A binder for this site on UPF0301 protein BCF38_102472, from Jannaschia, faces a mixed surface: strands bearing nonpolar side chains, bordered by loops with charges and exposed backbone. It must cover the greasy parts without stranding polar groups away from water. Nothing here was measured; every structure and outcome is a computer prediction.

Target sequence: MTRIETSLSPLAGRLLVAMPSVTERAFRKSVALICAHSESGAMGLLINRPATNMTLRRLLSEGGMPPPQVAIGVPIHAGGPADIERRFILHSEDYDLPAHTLKVCDGIWLTPHEDVLIDIGRGRGPAQAFIAMGYCGWGPGQLEEEIAGGAWLTSPATPDMVFDLPSEDRWPNSMERMGIAPSSLSILSGHA

Starting 63-residue minibinder: MGRYKFTKEEANKKLEKIEKNLEKGEFSEEAFVDLFIAYIFYDDEIVSKFYEKYIKIFNEKLR

Mutations are always in the binder. Each variant is made from, and compared with, the best design so far.

## Variant 1

Would I55D be predicted to mature affinity?

Result: No, predicted affinity stays flat. I55, in the binder's third helix, rests against target A99, whereas aspartate finds no lasting partner. That small nonpolar contact appears dispensable. The starting design is kept.

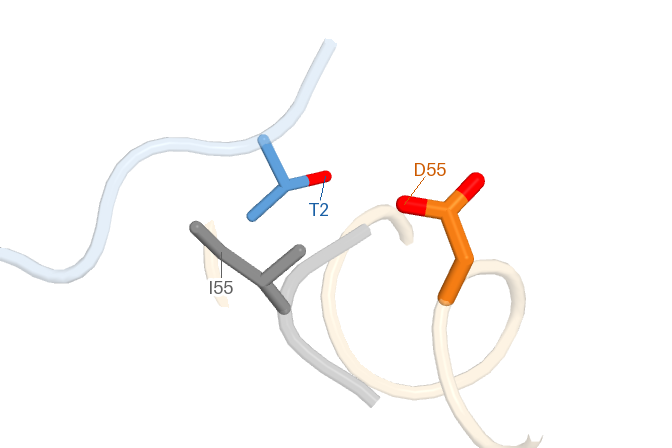
I55D near target T2, with the old binder overlaid on the new pose; in close-ups, old side chains are gray, new ones orange and target residues blue. These views use one predicted model apiece and draw its polar contacts as dashes; the text goes by what most predictions agree on, which may be fewer bonds.

## Variant 2

Does F36L/F41H/N59D leave predicted binding unchanged?

Result: Yes, essentially, and it is not adopted. In the second helix, F36 lies against target A36, L102 and L110; leucine keeps L102 and picks up T6. F41 leans on target Y135, which histidine only grazes. Position 59, previously without a steady partner, now brushes target T2. Leucine may preserve enough nonpolar bulk at 36.

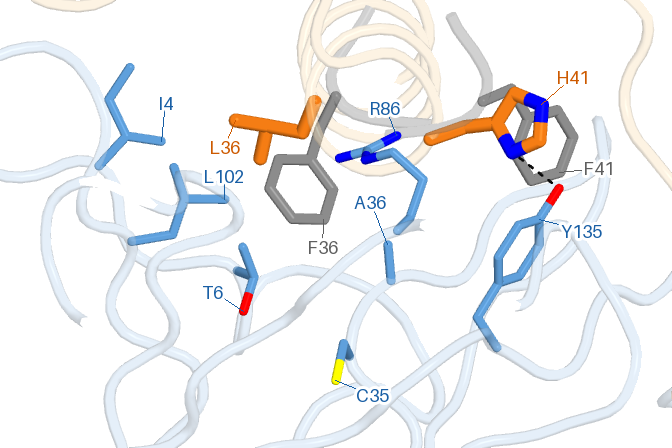
F36L and F41H among target T6, A36, R86, L102 and Y135.

## Variant 3

How does D34T/I37L rate in the prediction: helpful, harmful or neutral?

Result: It helps greatly and becomes the best design so far. Both positions lie in the second helix. I37 touches only target A36, while leucine, branching farther from the backbone, spreads across target S40, G41, A42 and M43. T34 keeps aspartate's hydrogen bond to target S40, loses the one to S38, and removes a charge near target E39. Broader packing and less repulsion are both plausible causes, but cannot be separated.

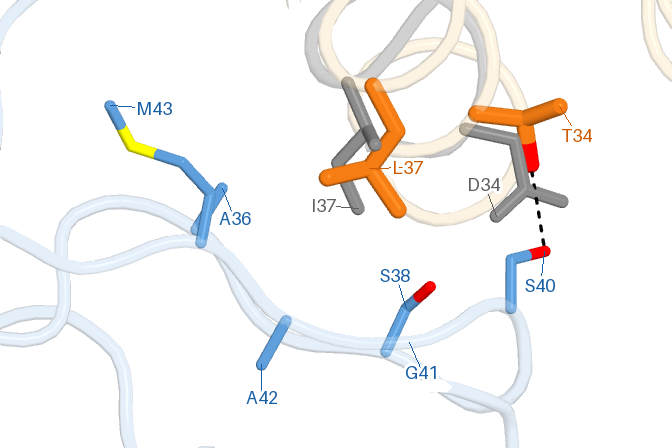
I37L and D34T beside target A36, S38 and S40 through M43.

## Variant 4

What does F36W do to predicted recognition of the target?

Result: Recognition suffers, so F36 stays. Tryptophan retains target A36, L102 and L110 but trades M43 for L8. Binder Y39, E52 and N59 also lose contacts, suggesting that the larger ring nudges the binder out of place.

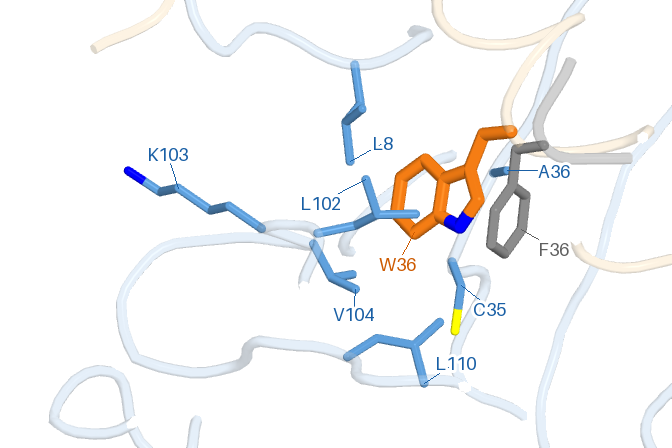
F36W among target L8, A36, L102 and L110.

## Variant 5

Would L37A/F41L/R63I be expected to mature affinity?

Result: No, predicted affinity erodes sharply, and the variant is dropped. The model cannot place it reliably, so only the old contacts offer clues. L37 covers target S40 through M43, F41 meets target Y135, and the terminal R63 forms a salt bridge with target D96 while touching T101 and W109. Reduced packing and the missing charge could each contribute.

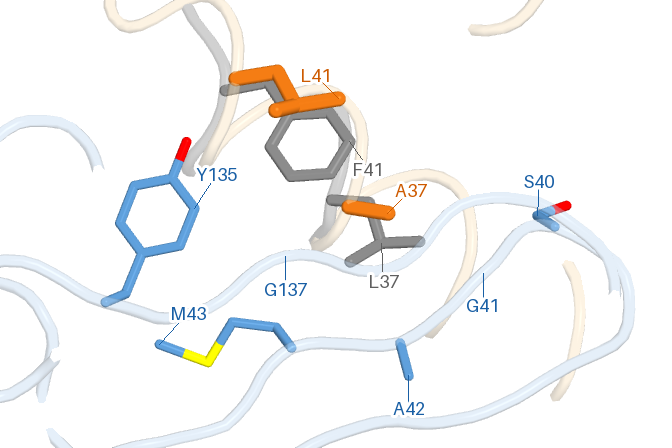
F41L and L37A overlaid on the earlier pose, near target S40 through M43 and Y135.

## Variant 6

Does G2I/T34N/Y51I leave predicted binding unchanged?

Result: No, it falls steeply, with no trustworthy pose, and the variant is discarded. In the best design so far, G2 in the N-terminal loop pairs backbones with target G137, T34 hydrogen-bonds to target S40, and Y51 in the third helix bonds to the backbone of target H100. Isoleucine might crowd the backbone pairing at 2 and lacks a hydroxyl at 51, but no single cause is established.

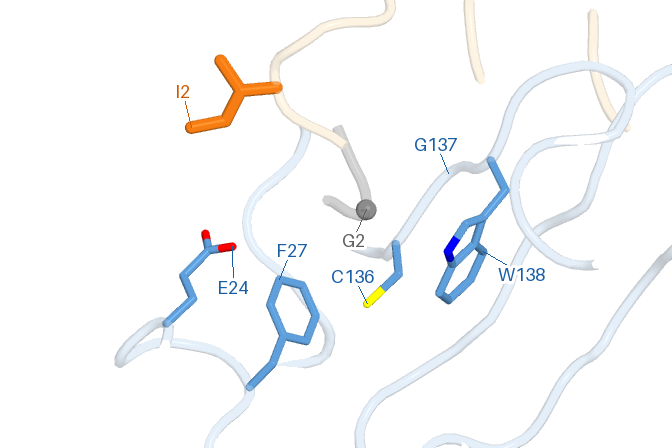
G2I overlaid on the earlier pose, near target E24, F27 and C136 through W138.

## Variant 7

Is F36S predicted to help, hurt or be neutral?

Result: It hurts badly and is rejected. No dependable pose emerges. Small, polar serine presumably cannot cover target A36, M43, L102 and L110 as phenylalanine does. Together with the leucine and tryptophan variants, this suggests a patch suited to a sizeable, but not oversized, hydrophobic group.

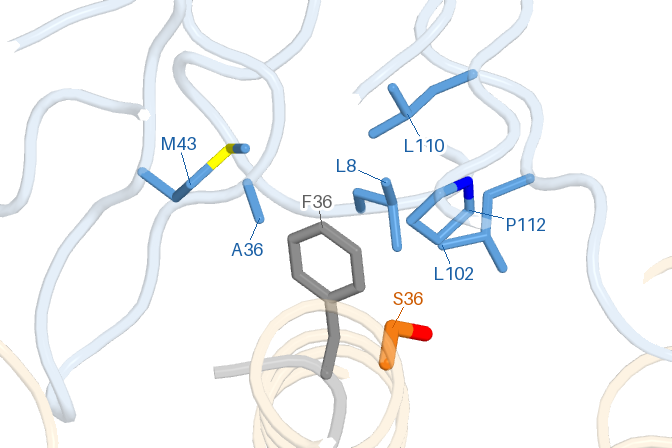
F36S amid target A36, M43, L102 and L110.

## Variant 8

How does V33S/I40L affect modelled recognition?

Result: Recognition suffers, and neither mutation is kept. In the second helix, serine exchanges valine's packing on target A36, H37 and S38 for a hydrogen bond to the H37 backbone. L40 retains target R86 and F88 but swaps Y135 for M43 and P112. Binder F36 and L37 each lose a contact, so the helix may sit less snugly.

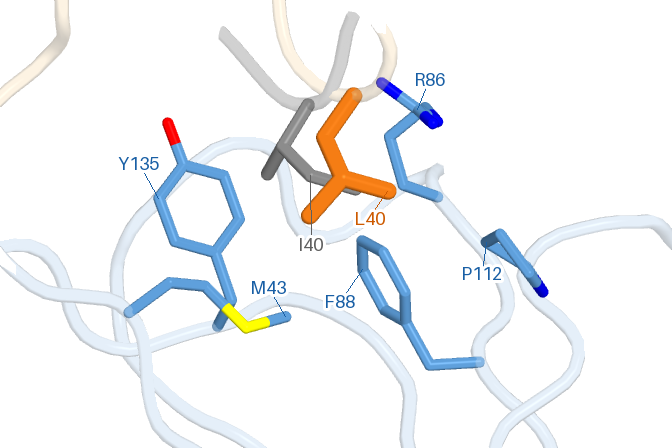
I40L among target M43, R86, F88, P112 and Y135.

## Variant 9

Would L37F/Y39G count as affinity maturation in the model?

Result: No, predicted affinity erodes, and the variant is set aside. F37 covers much the same ground as leucine, exchanging target S40 for A36. Y39 packs against target P112 and hydrogen-bonds with R86 and P112; glycine holds none of these. Glycine also tends to destabilize helices, making it the likelier, though unproven, cause.

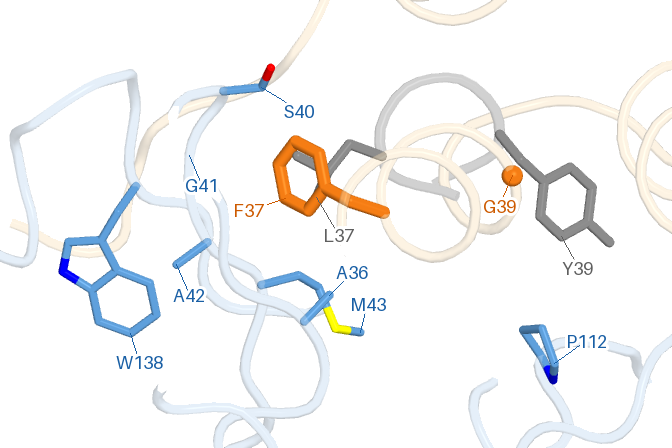
L37F and Y39G near target A36, S40 through M43 and P112.

## Variant 10

Is binding expected to stay unchanged with R3M/Y51F?

Result: No, predicted binding goes down, so both original residues stay. Methionine still touches target P81 but loses arginine's salt bridge to E24 and backbone bond to G137. Without its hydroxyl, F51 gives up the bond to target H100 and merely skims A99. Either polar loss could matter.

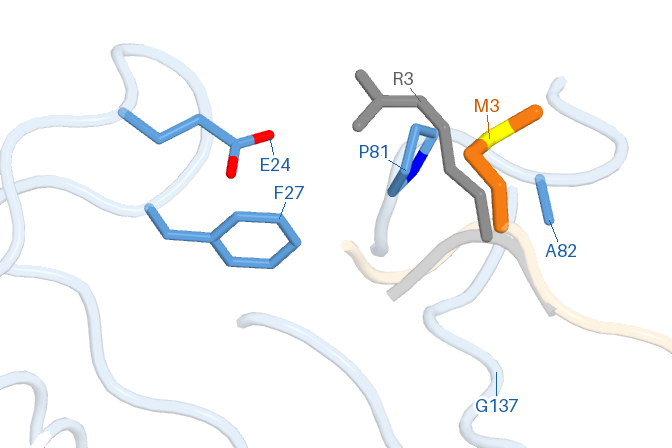
R3M near target E24, P81 and G137.

## Variant 11

How does R3Y/I40Y/D43E rate in the model: helpful, harmful or neutral?

Result: It hurts severely and is not retained. No credible pose is found. Beforehand, R3 pairs with target E24, I40 nestles against target F88 and Y135, and D43, in the loop after the second helix, touches target R86. Tyrosine may be too bulky at 40, but the lost salt bridge and longer acid are also suspects.

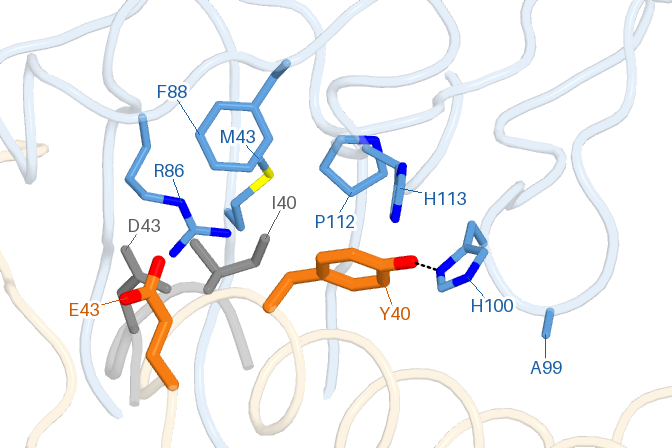
I40Y and D43E near target M43, R86, F88 and P112.

## Variant 12

What effect does D43N have on predicted recognition?

Result: Recognition improves, giving a new best design so far. Both residues lie against target R86, and binder E30 and T34 actually lose hydrogen bonds, so the contacts do not explain the gain. Aspartate makes no salt bridge here, and a neutral amide may be cheaper to shield from water.

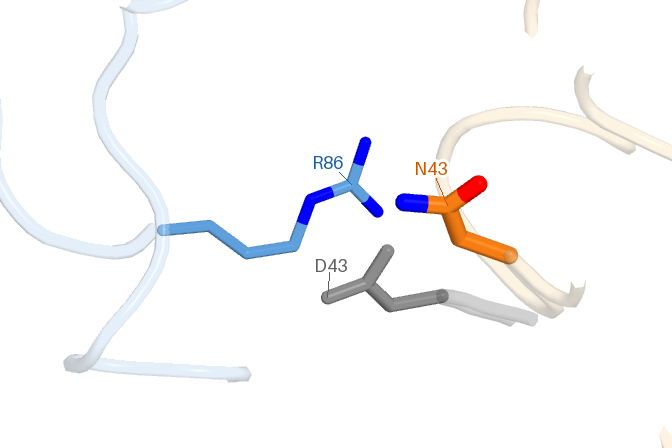
D43N beside target R86.

## Variant 13

Would Y4F/I40V be predicted to mature affinity?

Result: Yes, predicted affinity rises, and both mutations carry forward. F4 keeps tyrosine's backbone bond to target G137 and its packing on W138, G139 and P140, and now packs against G137 too. V40 retains isoleucine's contacts with target M43, R86, F88 and Y135. The hydroxyl and methyl group removed seem unnecessary, but contacts this similar hardly explain the improvement.

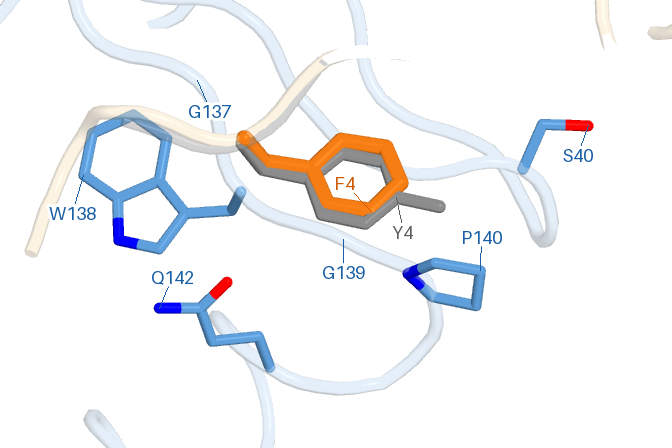
Y4F along target G137 through P140.

## Variant 14

Does V33T/A38V/I55S leave modelled binding unchanged?

Result: No, it goes up, and this becomes the best design so far. T33 keeps only target A36 of valine's partners, while neither residue at 38 makes steady target contact. S55 replaces packing on target A99 with a hydrogen bond to its backbone, and binder K56 newly engages target P98 and A99. A small hydroxyl-bearing residue may let the third helix approach this loop, though the credit cannot be assigned.

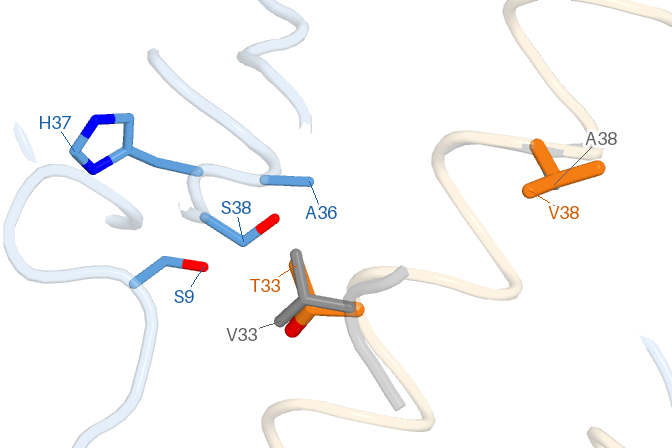
V33T and A38V near target S9, A36, H37 and S38.

## Variant 15

Is T33Y/L37N predicted to help, hurt or be neutral?

Result: It is neutral and is not adopted. Y33 extends beyond target A36 to A12, H37 and L102. N37 exchanges leucine's broad packing for hydrogen bonds to target S40 and the G41 backbone. These new contacts may offset what is lost.

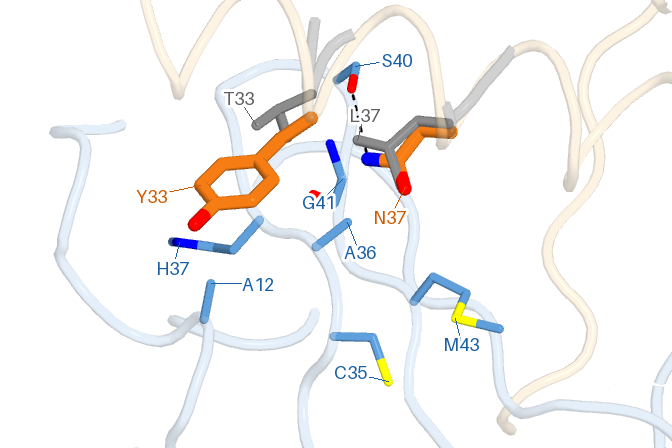
L37N and T33Y near target A12, A36, H37, S40 and G41.

## What the target wants

The best design overall is variant 14, carrying Y4F/V33T/D34T/I37L/A38V/I40V/D43N/I55S. It has a confidently modelled interface and is predicted to bind far better than the start.

Final sequence: MGRFKFTKEEANKKLEKIEKNLEKGEFSEEAFTTLFLVYVFYNDEIVSKFYEKYSKIFNEKLR

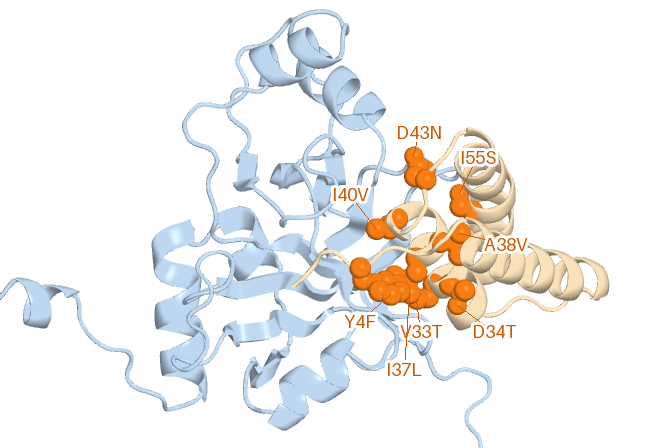
The final complex, with the target pale blue, the binder pale orange and side chains that differ from the start as orange spheres.

The predictions favor a nonpolar center on the binder's second helix. Position 36 has the clearest evidence, preferring phenylalanine over target A36, M43, L102 and L110, with leucine tolerated in combination. Leucine suits 37, although asparagine passes alongside Y33. Compact valine suits 40, and Y39 covers target P112.

Around this center, the predictions favor neutral asparagine at 43 and, on evidence from combined mutations, threonine at 33 and 34, phenylalanine at 4 and serine at 55. Binder G2, R3, Y51 and R63 supply polar links to target loops and appear worth keeping.

They disfavor serine or tryptophan at 36. Alanine at 37, glycine at 39, and leucine or tyrosine at 40 also call for caution, though each fares poorly only in variants carrying other mutations.